Client: What surface does the binder cover on the putative pyridoxamine 5'-phosphate oxidase domain protein from Ligilactobacillus apodemi?

The target sequence: MLLEGTTLYFMTSSRKRLYRSLMKHPKVSITGVTTGENSLQKQSVTLNSSAICIGQEKLAEILQENPYMNEIVKSQYPSENEQKTLQVFKLEHGSGQVFDLSTTPASSRSFSW

The starting minibinder, 63 residues long: MLKKLPKLKGQITFILPFASFSEEEIEEAKEFGRFIQKVQGYKKAVIFLENENGEQLRVEVSQ

Predicted structure:
């Protein structure tokens, strides 16, 4: 789950197989593409990062900054016992590339964190 | 640093570690994709389940 700001987070429950797999193999790749009415105005972002479990340390802050996500979380995890299983993963030691296909030739820029 | 990333509303793709590609893992991947799509407003979410051998299984969620 991508958050605007300085740090990217996503979450899953510790009861899920994804949680166990990430604890063994914490590498993720994420690619996003913008929409546009003109195919020449497309941008894309590719990220490769480690997903480090930080437990619930930032959960309240993330939900407070994202009211719509907070509503979905409460809907899917309505009990306190279910909510206690939520685990936040922080994307760290990653690298990425932004491609801008709106120019000729297409341009790209790289970044890391 | 990530404040400069463009908003991505078309498609988002994740490659995530999954061990066995069981029906349970496939359903979890779909659930993850639906959550991301719903929260962030993407038109399509694609999840690649990837095992230790680099084999991939593609799961797609769309509106």

Consultant: It covers an exposed target strand, S29 to V33, and helical patches around L18 and I72. All structures and binding effects here are computed, not measured.

Client: Is the E25P+Q40D variant predicted to bind more strongly?

Consultant: No, it appears comparable, so the start remains the running best. Both swaps sit in the binder's second helix. Proline rests against target R17 as glutamate does, while the shorter aspartate nearly loses target M1. Neither original side chain seems essential.

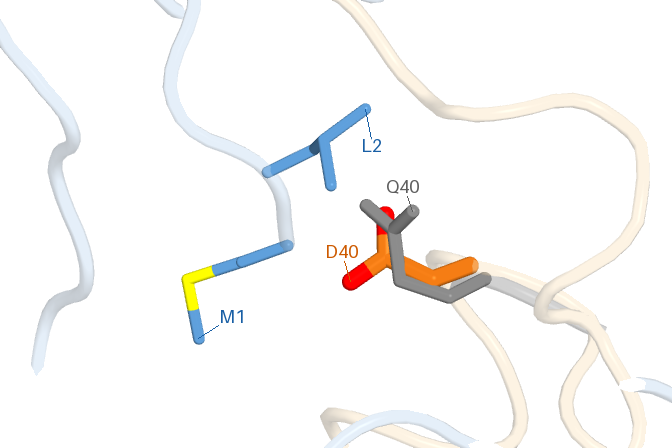
Q40D near target M1 and L2, with the old side chain gray, the new one orange and target residues blue. Here and below, any dashes link polar atoms that lie close in one sampled model; the description keeps to bonds found in a majority of the models.

Client: What consequence does E28D have for binding?

Consultant: Predicted binding weakens. From the second helix, E28 lies against target K16 and R17 and hydrogen-bonds to the backbone of R17 and L18. Aspartate gains a salt bridge to K16 but loses the L18 bond and the R17 packing, so reach probably matters alongside charge.

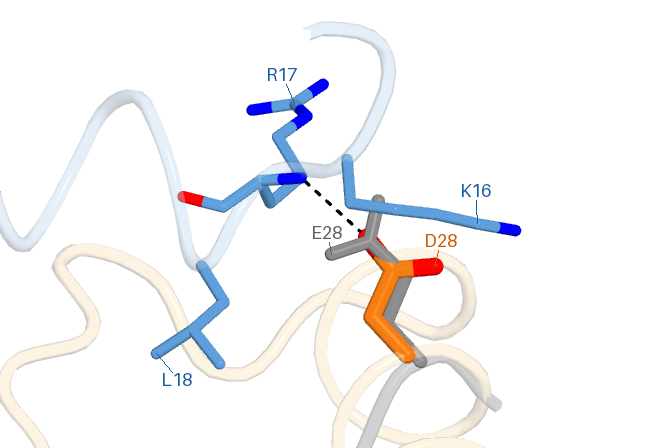
E28D beside target K16, R17 and L18.

Client: Does L16K disrupt association with the target?

Consultant: Yes, severely, in the prediction. L16, on the binder's first strand, nestles against target L18 and V28. With lysine, no reliable bound arrangement emerges, plausibly because burying a charge against those hydrocarbons is costly.

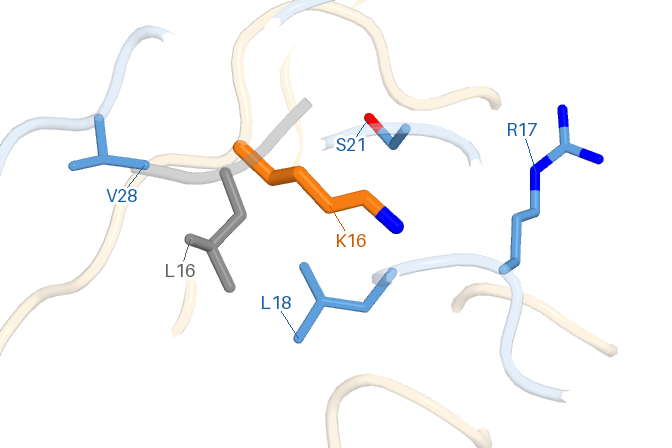
L16K with target R17, L18, S21 and V28.

Client: Does the binder bind better with E24H+E28L?

Consultant: No, it is predicted to be far worse, with no dependable placement. Both second-helix glutamates contact target R17, and leucine cannot make E28's hydrogen bonds. Losing acids beside a basic patch is a likely cause, though the swaps cannot be separated.

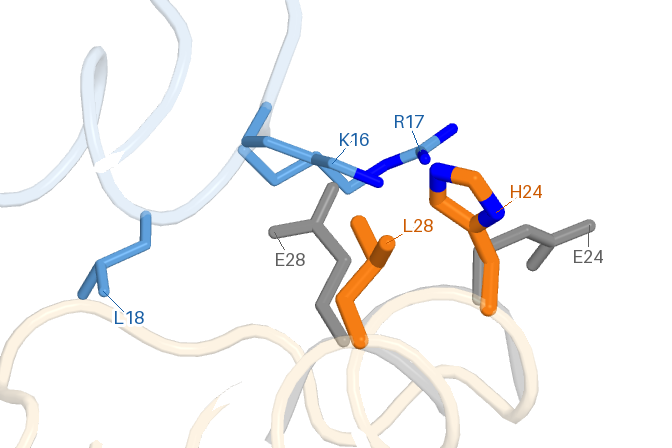
E24H+E28L laid onto the earlier design's pose, by target K16, R17 and L18.

Client: Is the G10P variant expected to bind more strongly?

Consultant: Yes, and it becomes the running best. In the loop before the first strand, glycine makes a backbone hydrogen bond with target V33. Proline instead presses against V33 and T34. The binder shifts, its L8 losing target G32 and V33, and its P17 a bond to target S21. A stiffer loop may outweigh those losses.

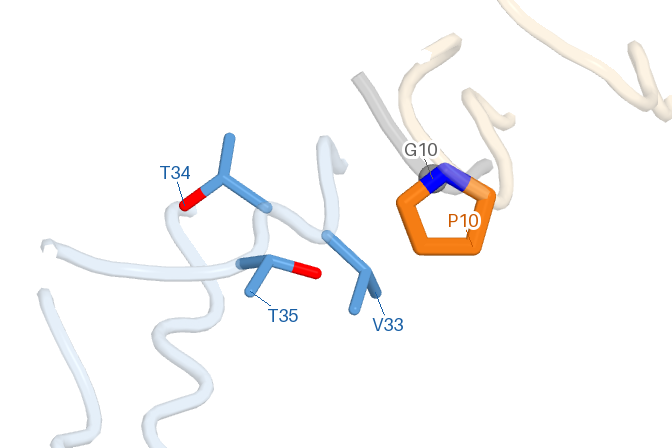
G10P beside target V33, T34 and T35.

Client: What does K38Q do to binding?

Consultant: Predicted binding is essentially unchanged, so the swap is left behind. This second-helix lysine only grazes target Y68 and I72. Glutamine brushes those and Q76, apparently too lightly to matter.

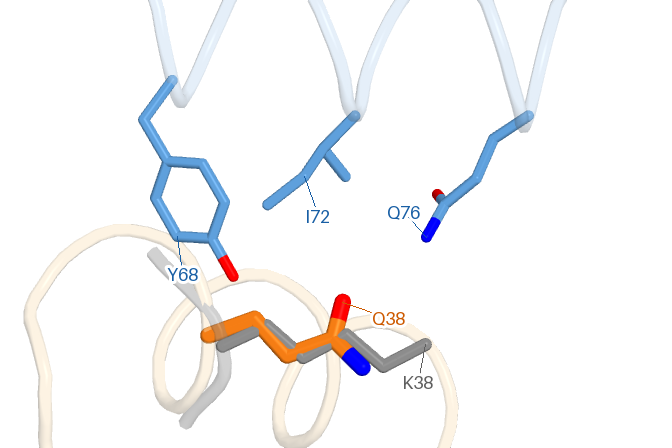
K38Q near target Y68, I72 and Q76.

Client: Does E25F+E28K disrupt association?

Consultant: Yes, the predicted loss is large, and no convincing complex forms. Both glutamates normally meet target R17. Lysine at 28 would bring positive charge toward target K16 and R17, a plausible clash, although the phenylalanine may contribute.

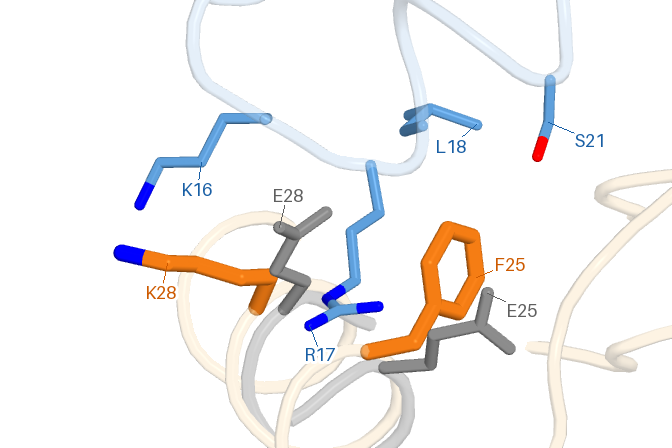
E25F+E28K laid onto the earlier design's pose, near target K16, R17, L18 and S21.

Client: Does the binder do better with F14I+L16R?

Consultant: No, far worse by prediction, with its position left uncertain. On the first strand, F14 covers target I30, and L16 covers L18 and V28. Arginine repeats the charge that lysine brought to 16, which could suffice, so isoleucine's share is unknown.

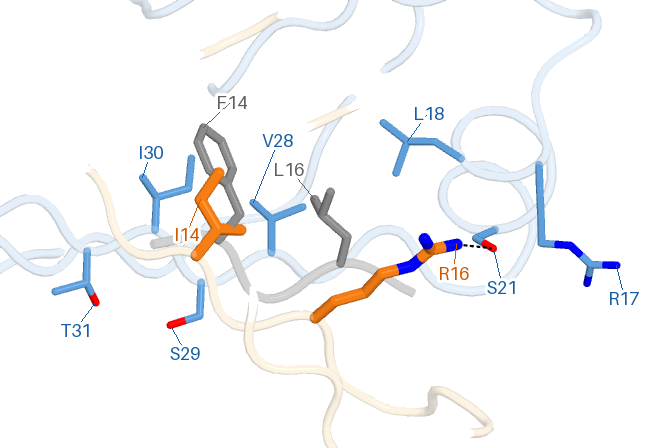
F14I+L16R facing target R17, L18, S21 and V28 through T31.

Client: Is I12T+F14I predicted to bind more strongly?

Consultant: No, much more weakly, again without a trustworthy arrangement. Both original strand residues lean on target I30. Threonine is smaller and more polar, and isoleucine lacks the broad aromatic ring, so together they probably leave I30 poorly covered.

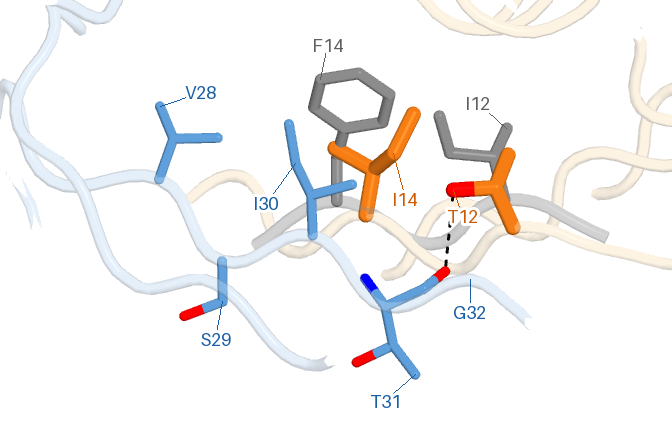
I12T+F14I along target V28 through G32.

Client: What consequence does F18M have?

Consultant: Predicted binding becomes much weaker. F18, in the loop after the first strand, sits against target L18. Methionine touches L18 and R17, and binder P17 regains its bond to target S21, but binder L16 loses target V28. The rigid ring may organize this hydrophobic cluster better than a flexible chain.

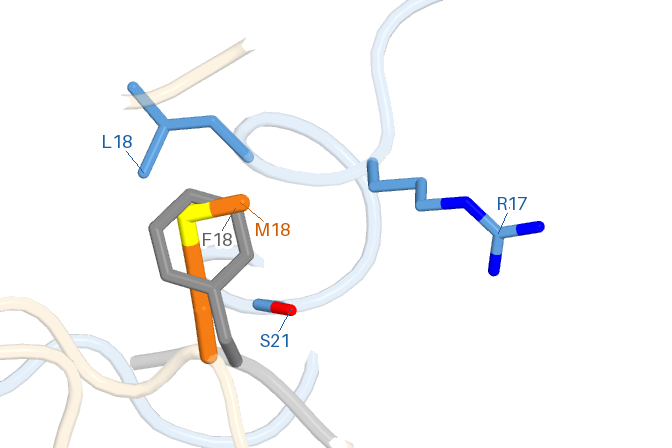
F18M beside target R17, L18 and S21.

Client: Does P6L+F35N disrupt association?

Consultant: No, association is predicted to improve, and both swaps join the running best. In the first helix, P6 has no lasting target contact, whereas leucine reaches target L3. In the second, F35 lies against target I72, V73 and Q76; asparagine keeps I72 and hydrogen-bonds to Q76.

Binder L2, K4 and L5 also gain target W113, V45 and I30 respectively, while binder P10 loses V33. Removing proline may let the first helix settle onto the target, but neither swap can be credited alone.

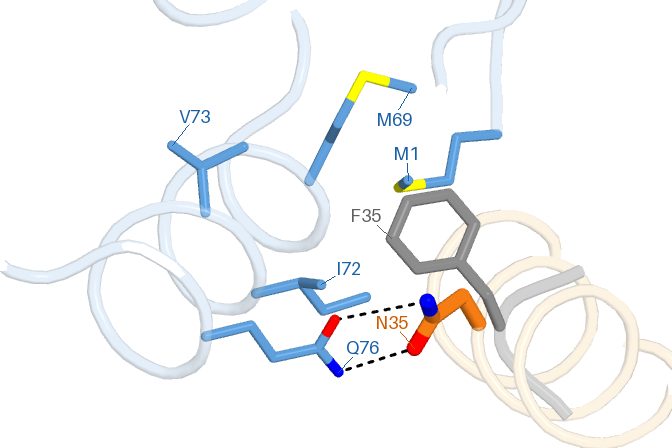
F35N among target M1, M69, I72, V73 and Q76.

Client: Does the binder bind better with K3I?

Consultant: No, worse, as modelled. Lysine and isoleucine alike only skim target G5 from the first helix. Elsewhere, binder K4 loses target V45 and binder L8 loses S44, so the effect may be indirect.

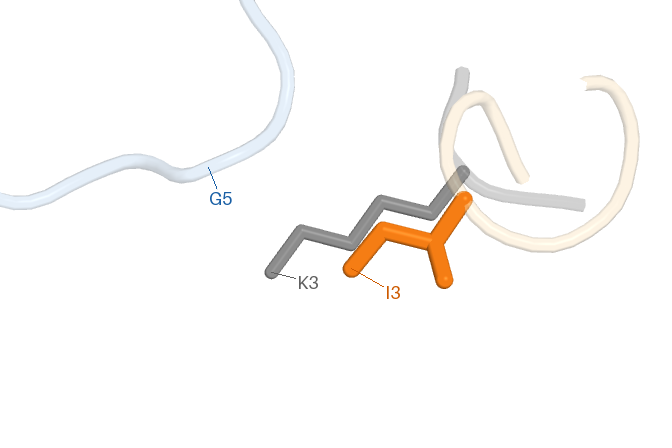
K3I near target G5.

Client: Is K3I+I15V expected to bind more strongly?

Consultant: No, more weakly. Isoleucine at 3 now reaches target L3 and T6, but binder K4 and L5 lose target V45 and I30. On the strand, valine preserves I15's backbone bond and packing with target S29. K3I alone could account for the decline.

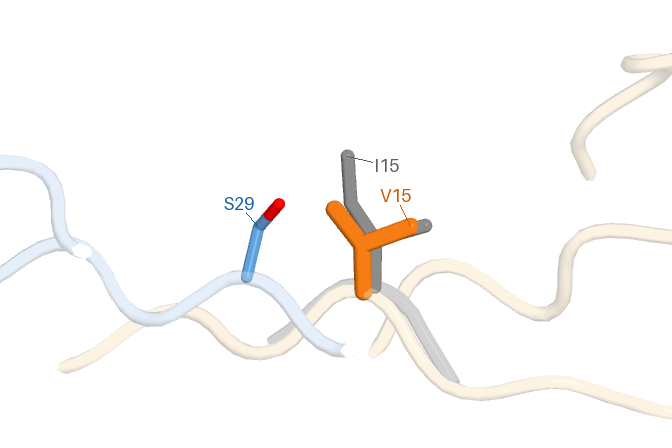
I15V beside target S29.

Client: What follows from K3I+A19P?

Consultant: Predicted binding weakens. Isoleucine meets target L3, while binder K4 and L5 again lose V45 and I30. In the loop, A19's backbone bond to target S21 gives way to a glancing proline contact, though binder P17 picks up a bond there. With K3I present, proline's own effect is unclear.

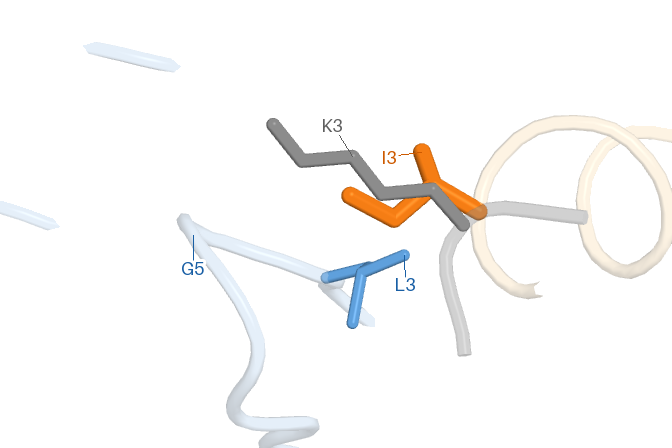
K3I near target L3 and G5.

Client: Does E25K disrupt association?

Consultant: Yes, the computed drop is large. Lysine still lies against target R17, and binder I36 loses target M1. Since proline is tolerated at 25 in an earlier pair, repulsion from R17 seems likelier than a strict need for glutamate.

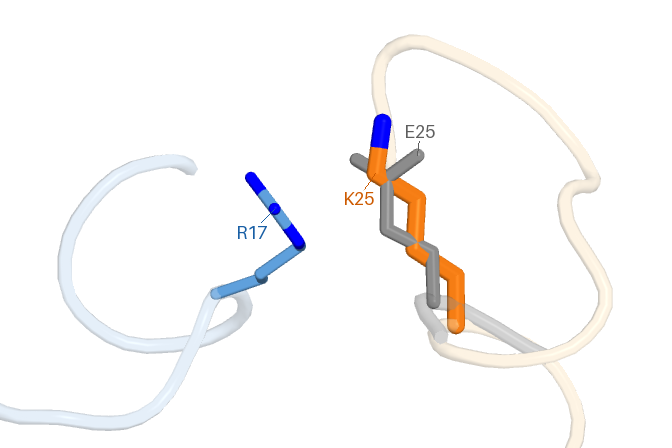
E25K beside target R17.

Client: Does the binder bind better with E23K+Q40N?

Consultant: No, the prediction is about the same, so neither is kept. In the second helix, neither residue at 23 holds a target contact. Q40 now only grazes target L2 and N66; asparagine touches target M1 and hydrogen-bonds to its backbone. The loss of binder A19's bond to target S21 may offset that.

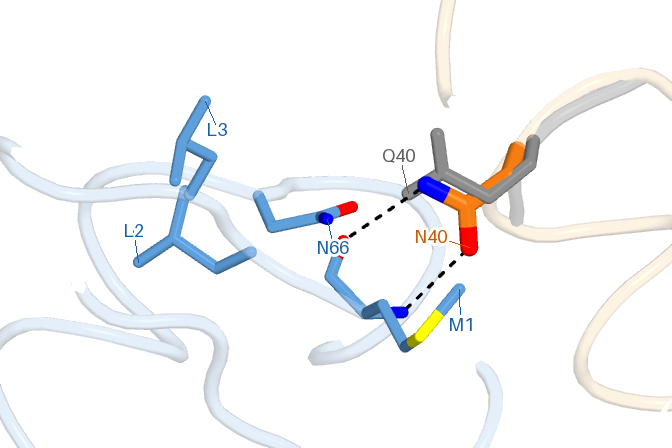
Q40N near target M1, L2, L3 and N66.

Client: Is V39S+Q40N predicted to bind more strongly?

Consultant: Yes, and it becomes the running best. In the second helix, V39 rests on target M69, whereas serine's hydroxyl hydrogen-bonds to target N66. Asparagine again bonds to target M1. Binder N35 moves from target I72 to M69, and binder K38 settles against Y68. The preceding round hints that serine matters, but it may need the asparagine.

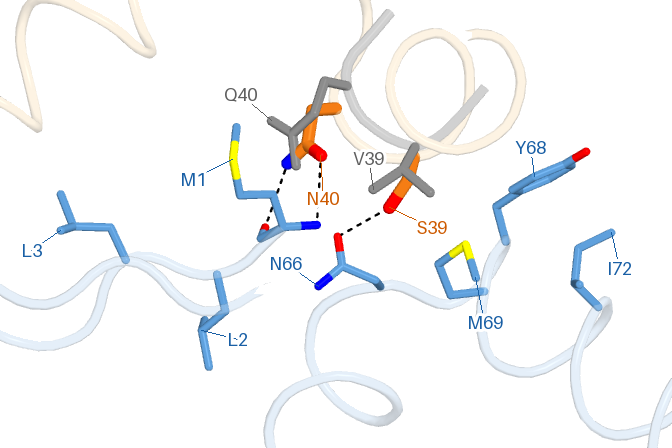
V39S+Q40N with target M1, L2, L3, N66, Y68, M69 and I72.

Client: Which design is best overall?

Consultant: The one carrying P6L+G10P+F35N+V39S+Q40N. It is predicted to bind far better than the start, with a confidently modelled interface.

Its sequence: MLKKLLKLKPQITFILPFASFSEEEIEEAKEFGRNIQKSNGYKKAVIFLENENGEQLRVEVSQ

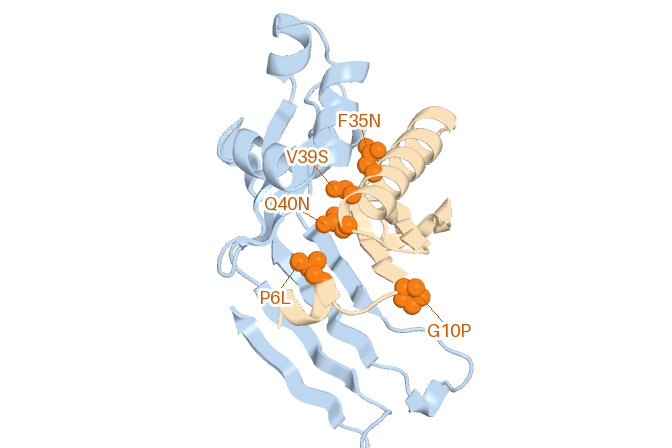
The final complex, with the target pale blue, the binder pale orange and side chains that differ from the start as orange spheres.

Client: What does this target want from a binder?

Consultant: The predictions favor a binder strand whose backbone at 11, 13 and 15 pairs with target V33, T31 and S29. Hydrophobic I12, F14, L16 and F18 on the binder cover target I30, V28 and L18. Facing target K16 and R17, they favor acidic side chains, especially the full-length glutamate at 28.

They also favor proline at 10 and, as pairs, leucine at 6 with asparagine at 35, and serine at 39 with asparagine at 40. These add hydrophobic contact near target L3 and hydrogen bonds to target N66 and M1.

They disfavor positive charge at binder positions 16, 25 and probably 28, trimming the hydrophobic pair at 12 and 14, methionine at 18 and isoleucine at 3.